The target is a YraN family protein from a Thermotogota bacterium.

Target sequence: MAARFLQSKGYRIIARNLSTRFGELDIVAKKALTLIFVEVKGGSSPRIRPRSRLDFRKLKKMRRVAEWFLKTYGERYESIRFDLVEVYKDEIVHVKDIHP

Starting binder: PSEVIDKLIDEFKAVLKELLGDIDEDKIDIRVRIVNDDGRIVVVDVKIVIPDRKIHKLDEIRRAARKFAEEVRKELGLPPDGILLILEIEVKPN

Predicted structure:
């Protein structure tokens, strides 16, 4: 659901379900010259506070996974971004650039 | 969209402005789109640009958007599964 949503918005899916010794990351996408590293949340309950509790430690893990990915990434890019996508049956929430 | 839908949009924008303070109108884009499947599926597309100092308002924004989508659903006489809310929030540095 999240990947199809991103594709419908013009993102190209580069990778899914990265698992590294530094942590996990759900989606790597690209739009224009921006690489976007995406955490995906979802379920039957839309109430889970998405919160900024994507907190400092989670952010560190995402950044380390991104750095690992970028060591072998060969396409041109100018910037990276970290996003949150929450998917429920009747609601999609996309928070862009959650850690400016 | 109908004139009633337009009024619902205006009311929702007012709620967002109360939540976000001095946010400009050009930071809010609200669209209600009918997706052709016998005219029974509607997408409520809400795009908001906020400063990072307002990220603590995300839950309130989401609740307001959910309420707006429900009001649109009821106005259009749609079943509970006839509407999809897409909420996109772009966070900008101050």
């Amino acid at each position: 659901m999240a990947a199809r949503f991103l594709q419908s918005k013009g993102y190209r899916i580069i990778a899914r379900n990265l698992s590294t010794r530094f942590g996990e990351l759900d989606i790597v996408a690209k739009k224009a010259l921006t690489l976007i590293f995406v955490e995906v949340k979802g379920g039957s309950s839309p109430r889970i506070r998405p919160r900024s509790r994507l907190d400092f430690r989670k952010l560190k893990k995402m950044r380390r996974v991104a750095e690992w990915f970028l060591k072998t990434y060969g396409e041109r890019y100018e910037s990276i971004r970290f996003d949150l996508v929450e998917v429920y049956k009747d609601e999609i929430v996309h928070v862009k650039d959650i850690h400016p | 969209p109908s004139e009633v839908i337009d009024k619902l949009i205006d009311e929702f924008k007012a709620v967002l402005k109360e939540l976000l303070g001095d946010i400009d109108e050009d930071k809010i884009d609200i669209r209600v789109r009918i997706v052709n499947d016998d005219g029974r599926i509607v997408v409520v597309d809400v795009k908001i640009v906020i400063p990072d100092r307002k990220i603590h308002k995300l839950d309130e924004i989401r609740r307001a958007a959910r309420k707006f989508a429900e009001e649109v659903r009821k106005e259009l006489g749609l079943p509970p599964d006839g509407i999809l809310l897409i909420l996109e929030i772009e966070v900008k540095p101050n």

Every structure and binding effect described here is computed, not measured.

## Variant 1: L87G

Would dropping L87G from consideration mean missing a better binder?

Prediction: No, drop it; binding declines sharply. In the binder's third strand, glycine keeps the backbone hydrogen bonds to target I92 and H94 but loses leucine's packing against target V93. Strand pairing alone seems insufficient, and glycine's flexibility may also weaken the strand.

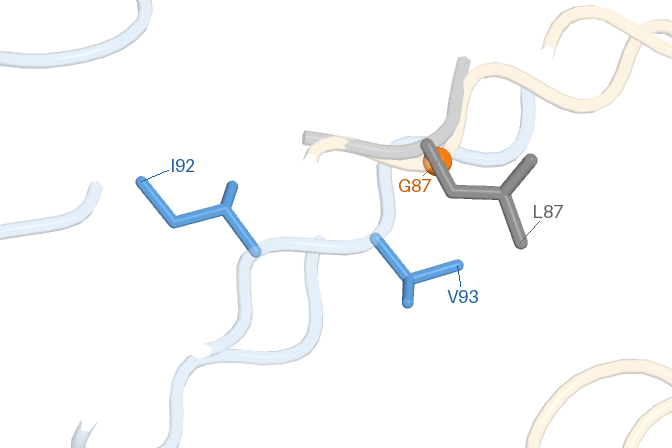
L87G, with the old side chain in gray, the new residue in orange and target I92 and V93 in blue. Here and below, any dashes link polar atoms that lie close in one sampled model; the text goes by what most predictions agree on, which may be fewer bonds.

## Variant 2: E90K

Is E90K expected to enhance or reduce affinity?

Prediction: Neither. This third-strand glutamate rests against target K96, whereas lysine only grazes it. Binder E88 now contacts K96, which may compensate. The starting design stays.

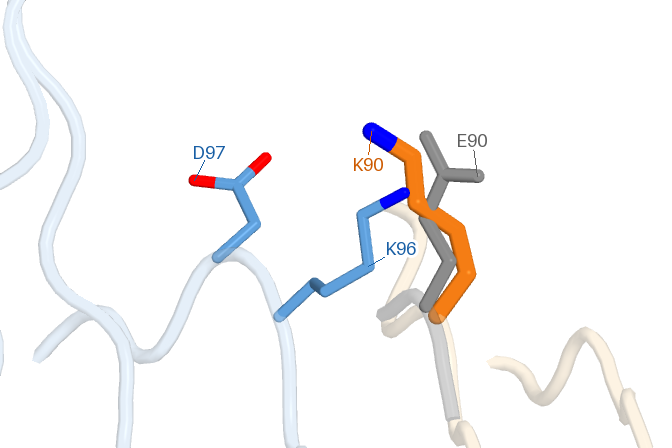
E90K beside target K96 and D97.

## Variant 3: I83L

Is binding gained or reduced with I83L?

Prediction: Gained. Both side chains, in the third strand, scarcely reach target D90, and binder L84 loses its contact with target E91, so the contacts do not explain the improvement. I83L is carried forward.

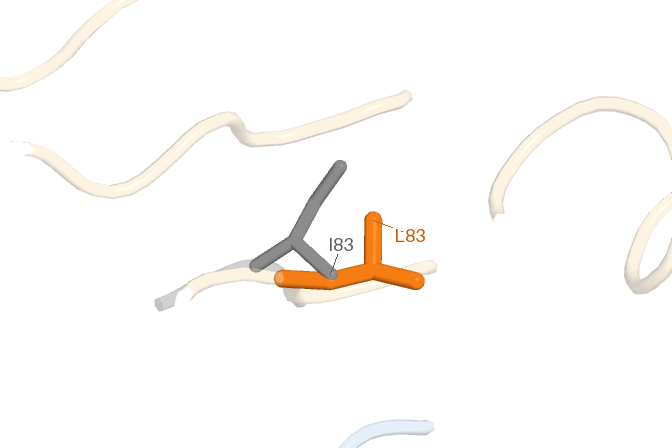
I83L, with no target residue near enough to draw.

## Variant 4: L87Y

If the L87Y variant were made, would it lose grip on the target?

Prediction: Yes, its grip would loosen greatly. Tyrosine retains leucine's backbone bonds and its contact with target V93, but farther along the strand, binder V91 loses its backbone bond to target K96. The larger ring may disturb the pairing.

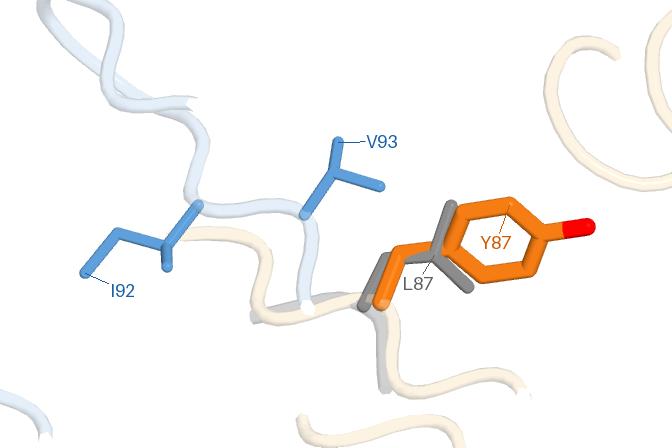
L87Y beside target I92 and V93.

## Variant 5: V15A

Does V15A damage binding to the target?

Prediction: It doesn't; binding is about the same. Neither residue makes lasting contact with the target from this spot in the binder's first helix, which probably explains the tolerance. The substitution is not kept.

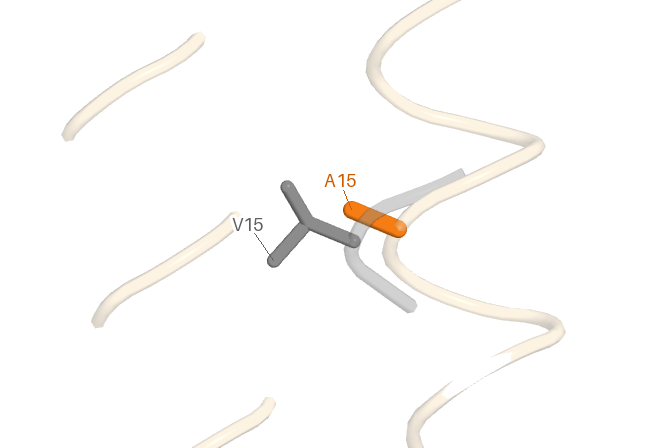
V15A, with no target residue within drawing range.

## Variant 6: D52R

Would swapping the best design so far for the D52R variant improve binding?

Prediction: Yes, an improvement. Aspartate in this binder loop has no steady partner on the target. Arginine forms a salt bridge with target D97, hydrogen-bonds to the backbone of D97, I98 and H99, and lies against P100. Its reach, positive charge and multiple hydrogen-bond donors appear to suit the target's tail. D52R is carried forward.

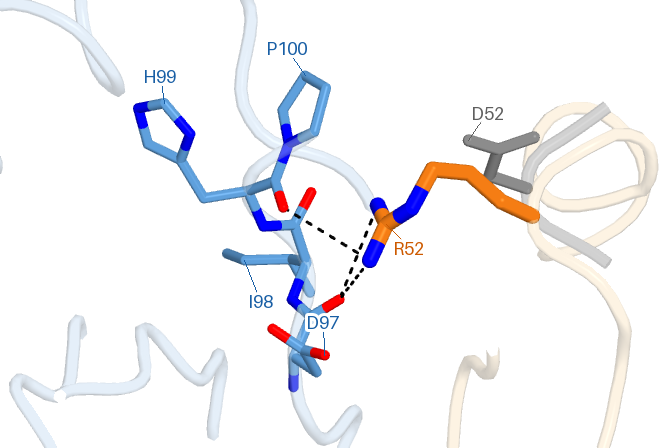
D52R with target D97, I98, H99 and P100.

## Variant 7: L58V

Would passing over L58V mean missing a better binder?

Prediction: No, it binds about the same. Leucine in the binder's second helix sits against target V95, which the shorter valine hardly reaches. That contact seems to matter little in this design. L58 stays.

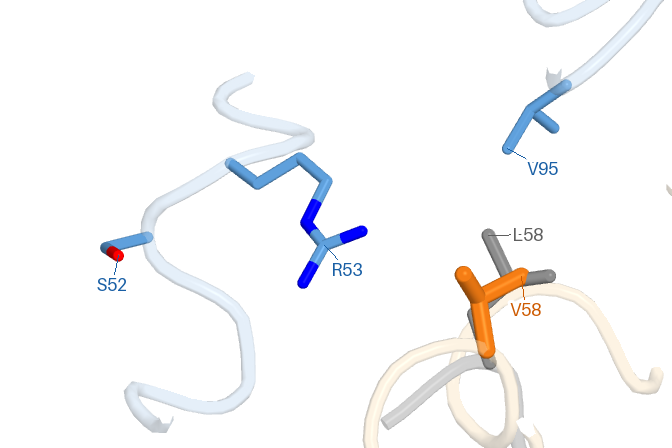
L58V with target S52, R53 and V95.

## Variant 8: R52E

Is R52E expected to be affinity-enhancing or affinity-reducing?

Prediction: Reducing. Glutamate gives up all of arginine's contacts with the target's tail, plausibly because it cannot donate those hydrogen bonds and shares the charge of target D97. The salt bridge from binder E88 to target K9 also disappears. R52 stays.

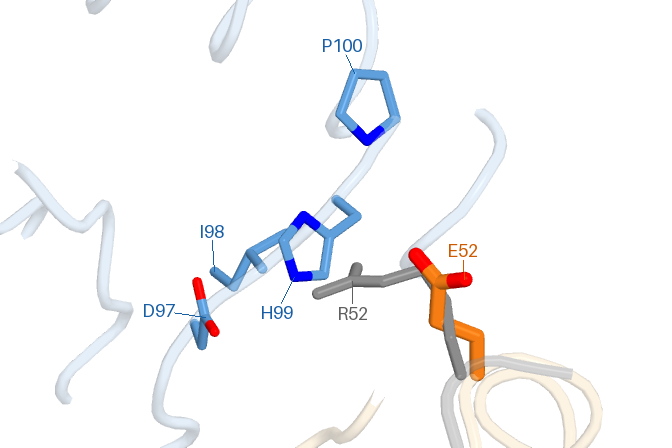
R52E with target D97, I98, H99 and P100.

## Variant 9: R62H, R73K, L84M

Is binding gained or reduced with R62H, R73K and L84M together?

Prediction: Gained. In the second helix, binder R62 forms salt bridges with target E86 and E91. Histidine instead hydrogen-bonds to target R53 and E91 and nestles against Y88, E91 and V93. In the third strand, L84M extends contact from target D90 alone to E91 and I92 as well. Binder position 73, in the second helix, has no steady target contact either way.

Binder I55 and L58 also gain contact with target L54 and R53, respectively. Broader packing may explain the gain, though no single substitution can be credited. All three are carried forward.

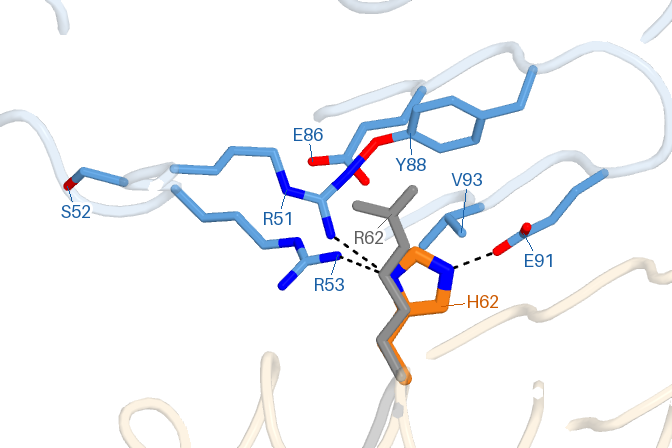
R62H among target residues including R53, E86, Y88, E91 and V93.

## Variant 10: R52K

Would the R52K variant lose grip on the target?

Prediction: Yes, its grip would loosen. Arginine's bonds to target D97 and I98 and its contact with P100 give way to a hydrogen bond with the backbone of target H99. Positive charge alone appears insufficient; arginine's broad, flat tip probably matters. R52 is retained.

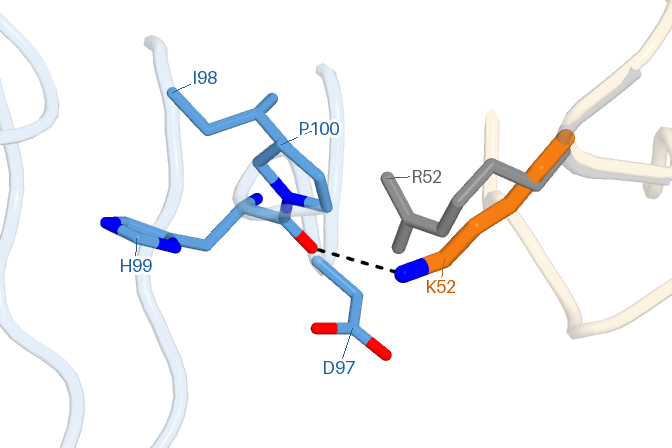
R52K with target D97, I98, H99 and P100.

## Variant 11: E88Y

Does E88Y damage binding to the target?

Prediction: It does; binding suffers badly. This third-strand glutamate leans on target F5 and forms a salt bridge with K9, both in a helix. Tyrosine contacts target H94 and K96 instead. Losing the link to that helix is a likely cause, and a new salt bridge from binder E90 to target K96 does not make up for it.

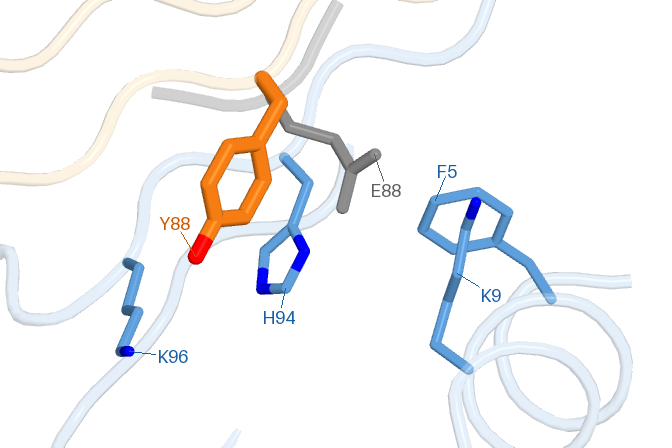
E88Y with target F5, K9, H94 and K96.

## Variant 12: K74R, D81E, V91F

Would adding K74R, D81E and V91F improve on the best design so far?

Prediction: No, a setback. In the third strand, V91F trades a backbone bond with target K96 for packing against V95 and D97, while binder R52 loses its bond to target I98. D81E, in a loop, removes a faint contact with target D90, and K74R, in the second helix, has no steady target contact before or after. Disturbed strand pairing is plausible, but the three effects cannot be separated.

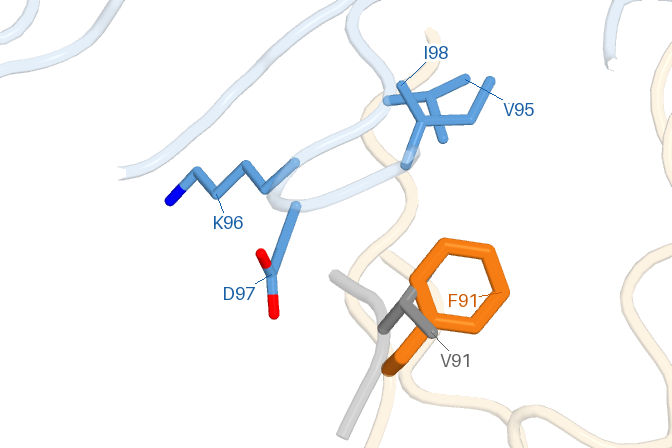
V91F with target V95, K96, D97 and I98.

## Variant 13: L87N

Would leaving out L87N mean missing a better binder?

Prediction: No, leave it out; binding declines. Asparagine preserves the backbone bonds but loses leucine's contact with target V93, and binder I55 and H62 lose some packing too. A polar amide seems a poor partner for this hydrophobic spot.

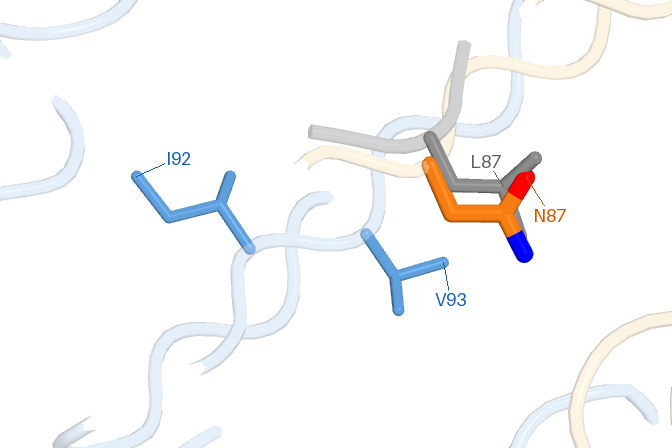
L87N beside target I92 and V93.

## Variant 14: L58V, I86M, L87M

Are L58V, I86M and L87M together expected to enhance or reduce affinity?

Prediction: Reduce it. Binder V58 keeps contact with target R53 but not V95. The methionines preserve the third strand's contacts with target F5 and V93, yet neighboring binder E88 turns from target F5 and K9 to K96. L58V alone is neutral in an earlier design, which casts suspicion on the methionines without isolating either.

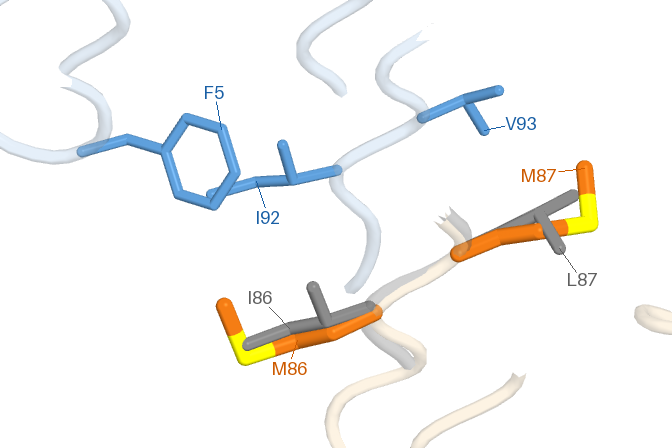
L87M and I86M with target F5, I92 and V93.

## Variant 15: L87D

Is binding gained or reduced with L87D?

Prediction: Greatly reduced. Aspartate keeps leucine's backbone bonds and still touches target V93, but it brings a negative charge near target E91. Repulsion and the cost of burying a charge probably both contribute.

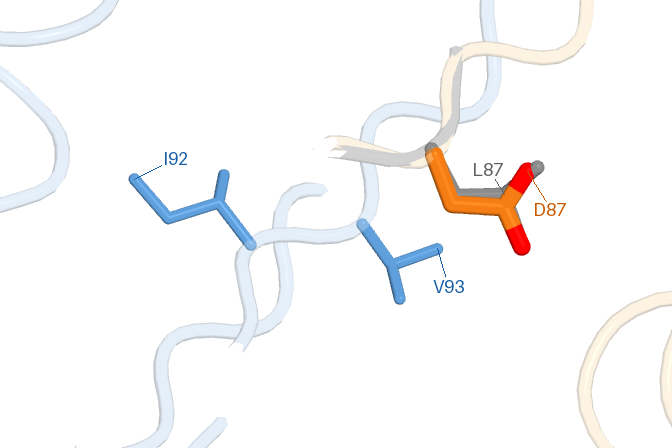
L87D beside target I92 and V93.

## Variant 16: M84D, L85F, L87Y

Would a variant with M84D, L85F and L87Y lose grip on the target?

Prediction: Yes, its grip would loosen drastically. The original third-strand residues pair with and pack along target D90 through H94. The variant cannot be placed reliably on the target, so its contacts are unknown. L87Y is very damaging alone in an earlier design, and the roles of the other two are unresolved.

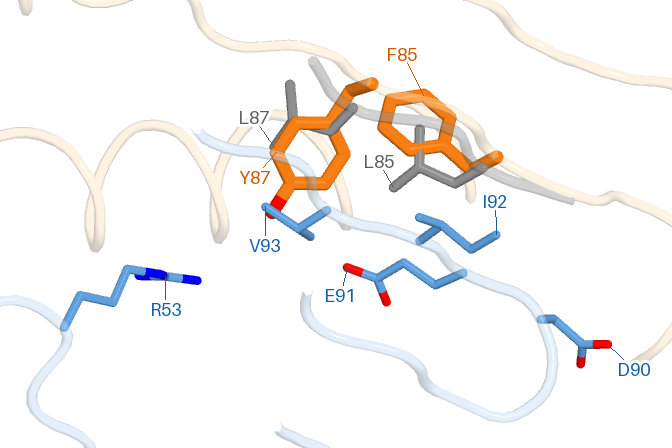
L87Y and L85F, overlaid on the earlier design's pose, with target R53, D90, E91, I92 and V93.

## What this target wants

The best design overall carries D52R, R62H, R73K, I83L and L84M. It is predicted to bind far better than the start, with a confidently modelled interface.

Final binder: PSEVIDKLIDEFKAVLKELLGDIDEDKIDIRVRIVNDDGRIVVVDVKIVIPRRKIHKLDEIHRAARKFAEEVKKELGLPPDGLMLILEIEVKPN

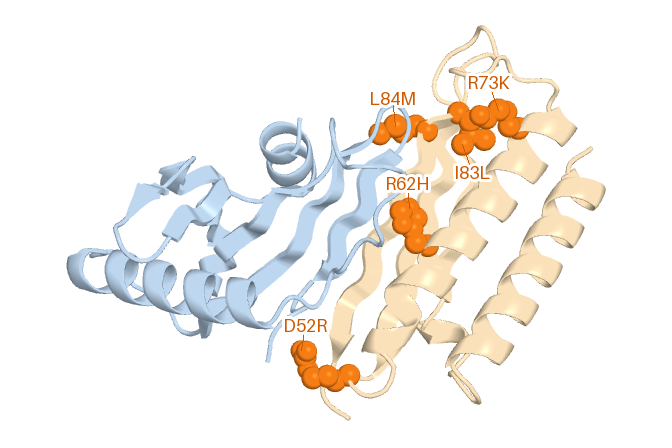
The final complex, with the target in pale blue, the binder in pale orange and the changed side chains as orange spheres.

The predictions favor a binder strand that pairs through the backbones of L85, L87, I89 and V91 with target D90, I92, H94 and K96. At binder position 87, they favor leucine against target V93: glycine, tyrosine, asparagine and aspartate all fare worse, as does a combination containing methionine. Binder I86 and E88 engage the target's helix, with I86 against F5 and the glutamate bridging to K9.

Beyond the strand, the predictions favor arginine at binder position 52 for target D97 and the nearby backbone, over lysine or either acidic residue. They also favor binder H62 and M84 packed around target E91, though these are supported only as a group with K73, and L83 for reasons the contacts leave unclear. Binder positions 15, 58 and 90 tolerate the single substitutions tried. The changes to avoid are those modelled to break the strand pairing, draw binder E88 away from target K9, or face target V93 with a tiny, bulky, polar or acidic replacement for binder L87.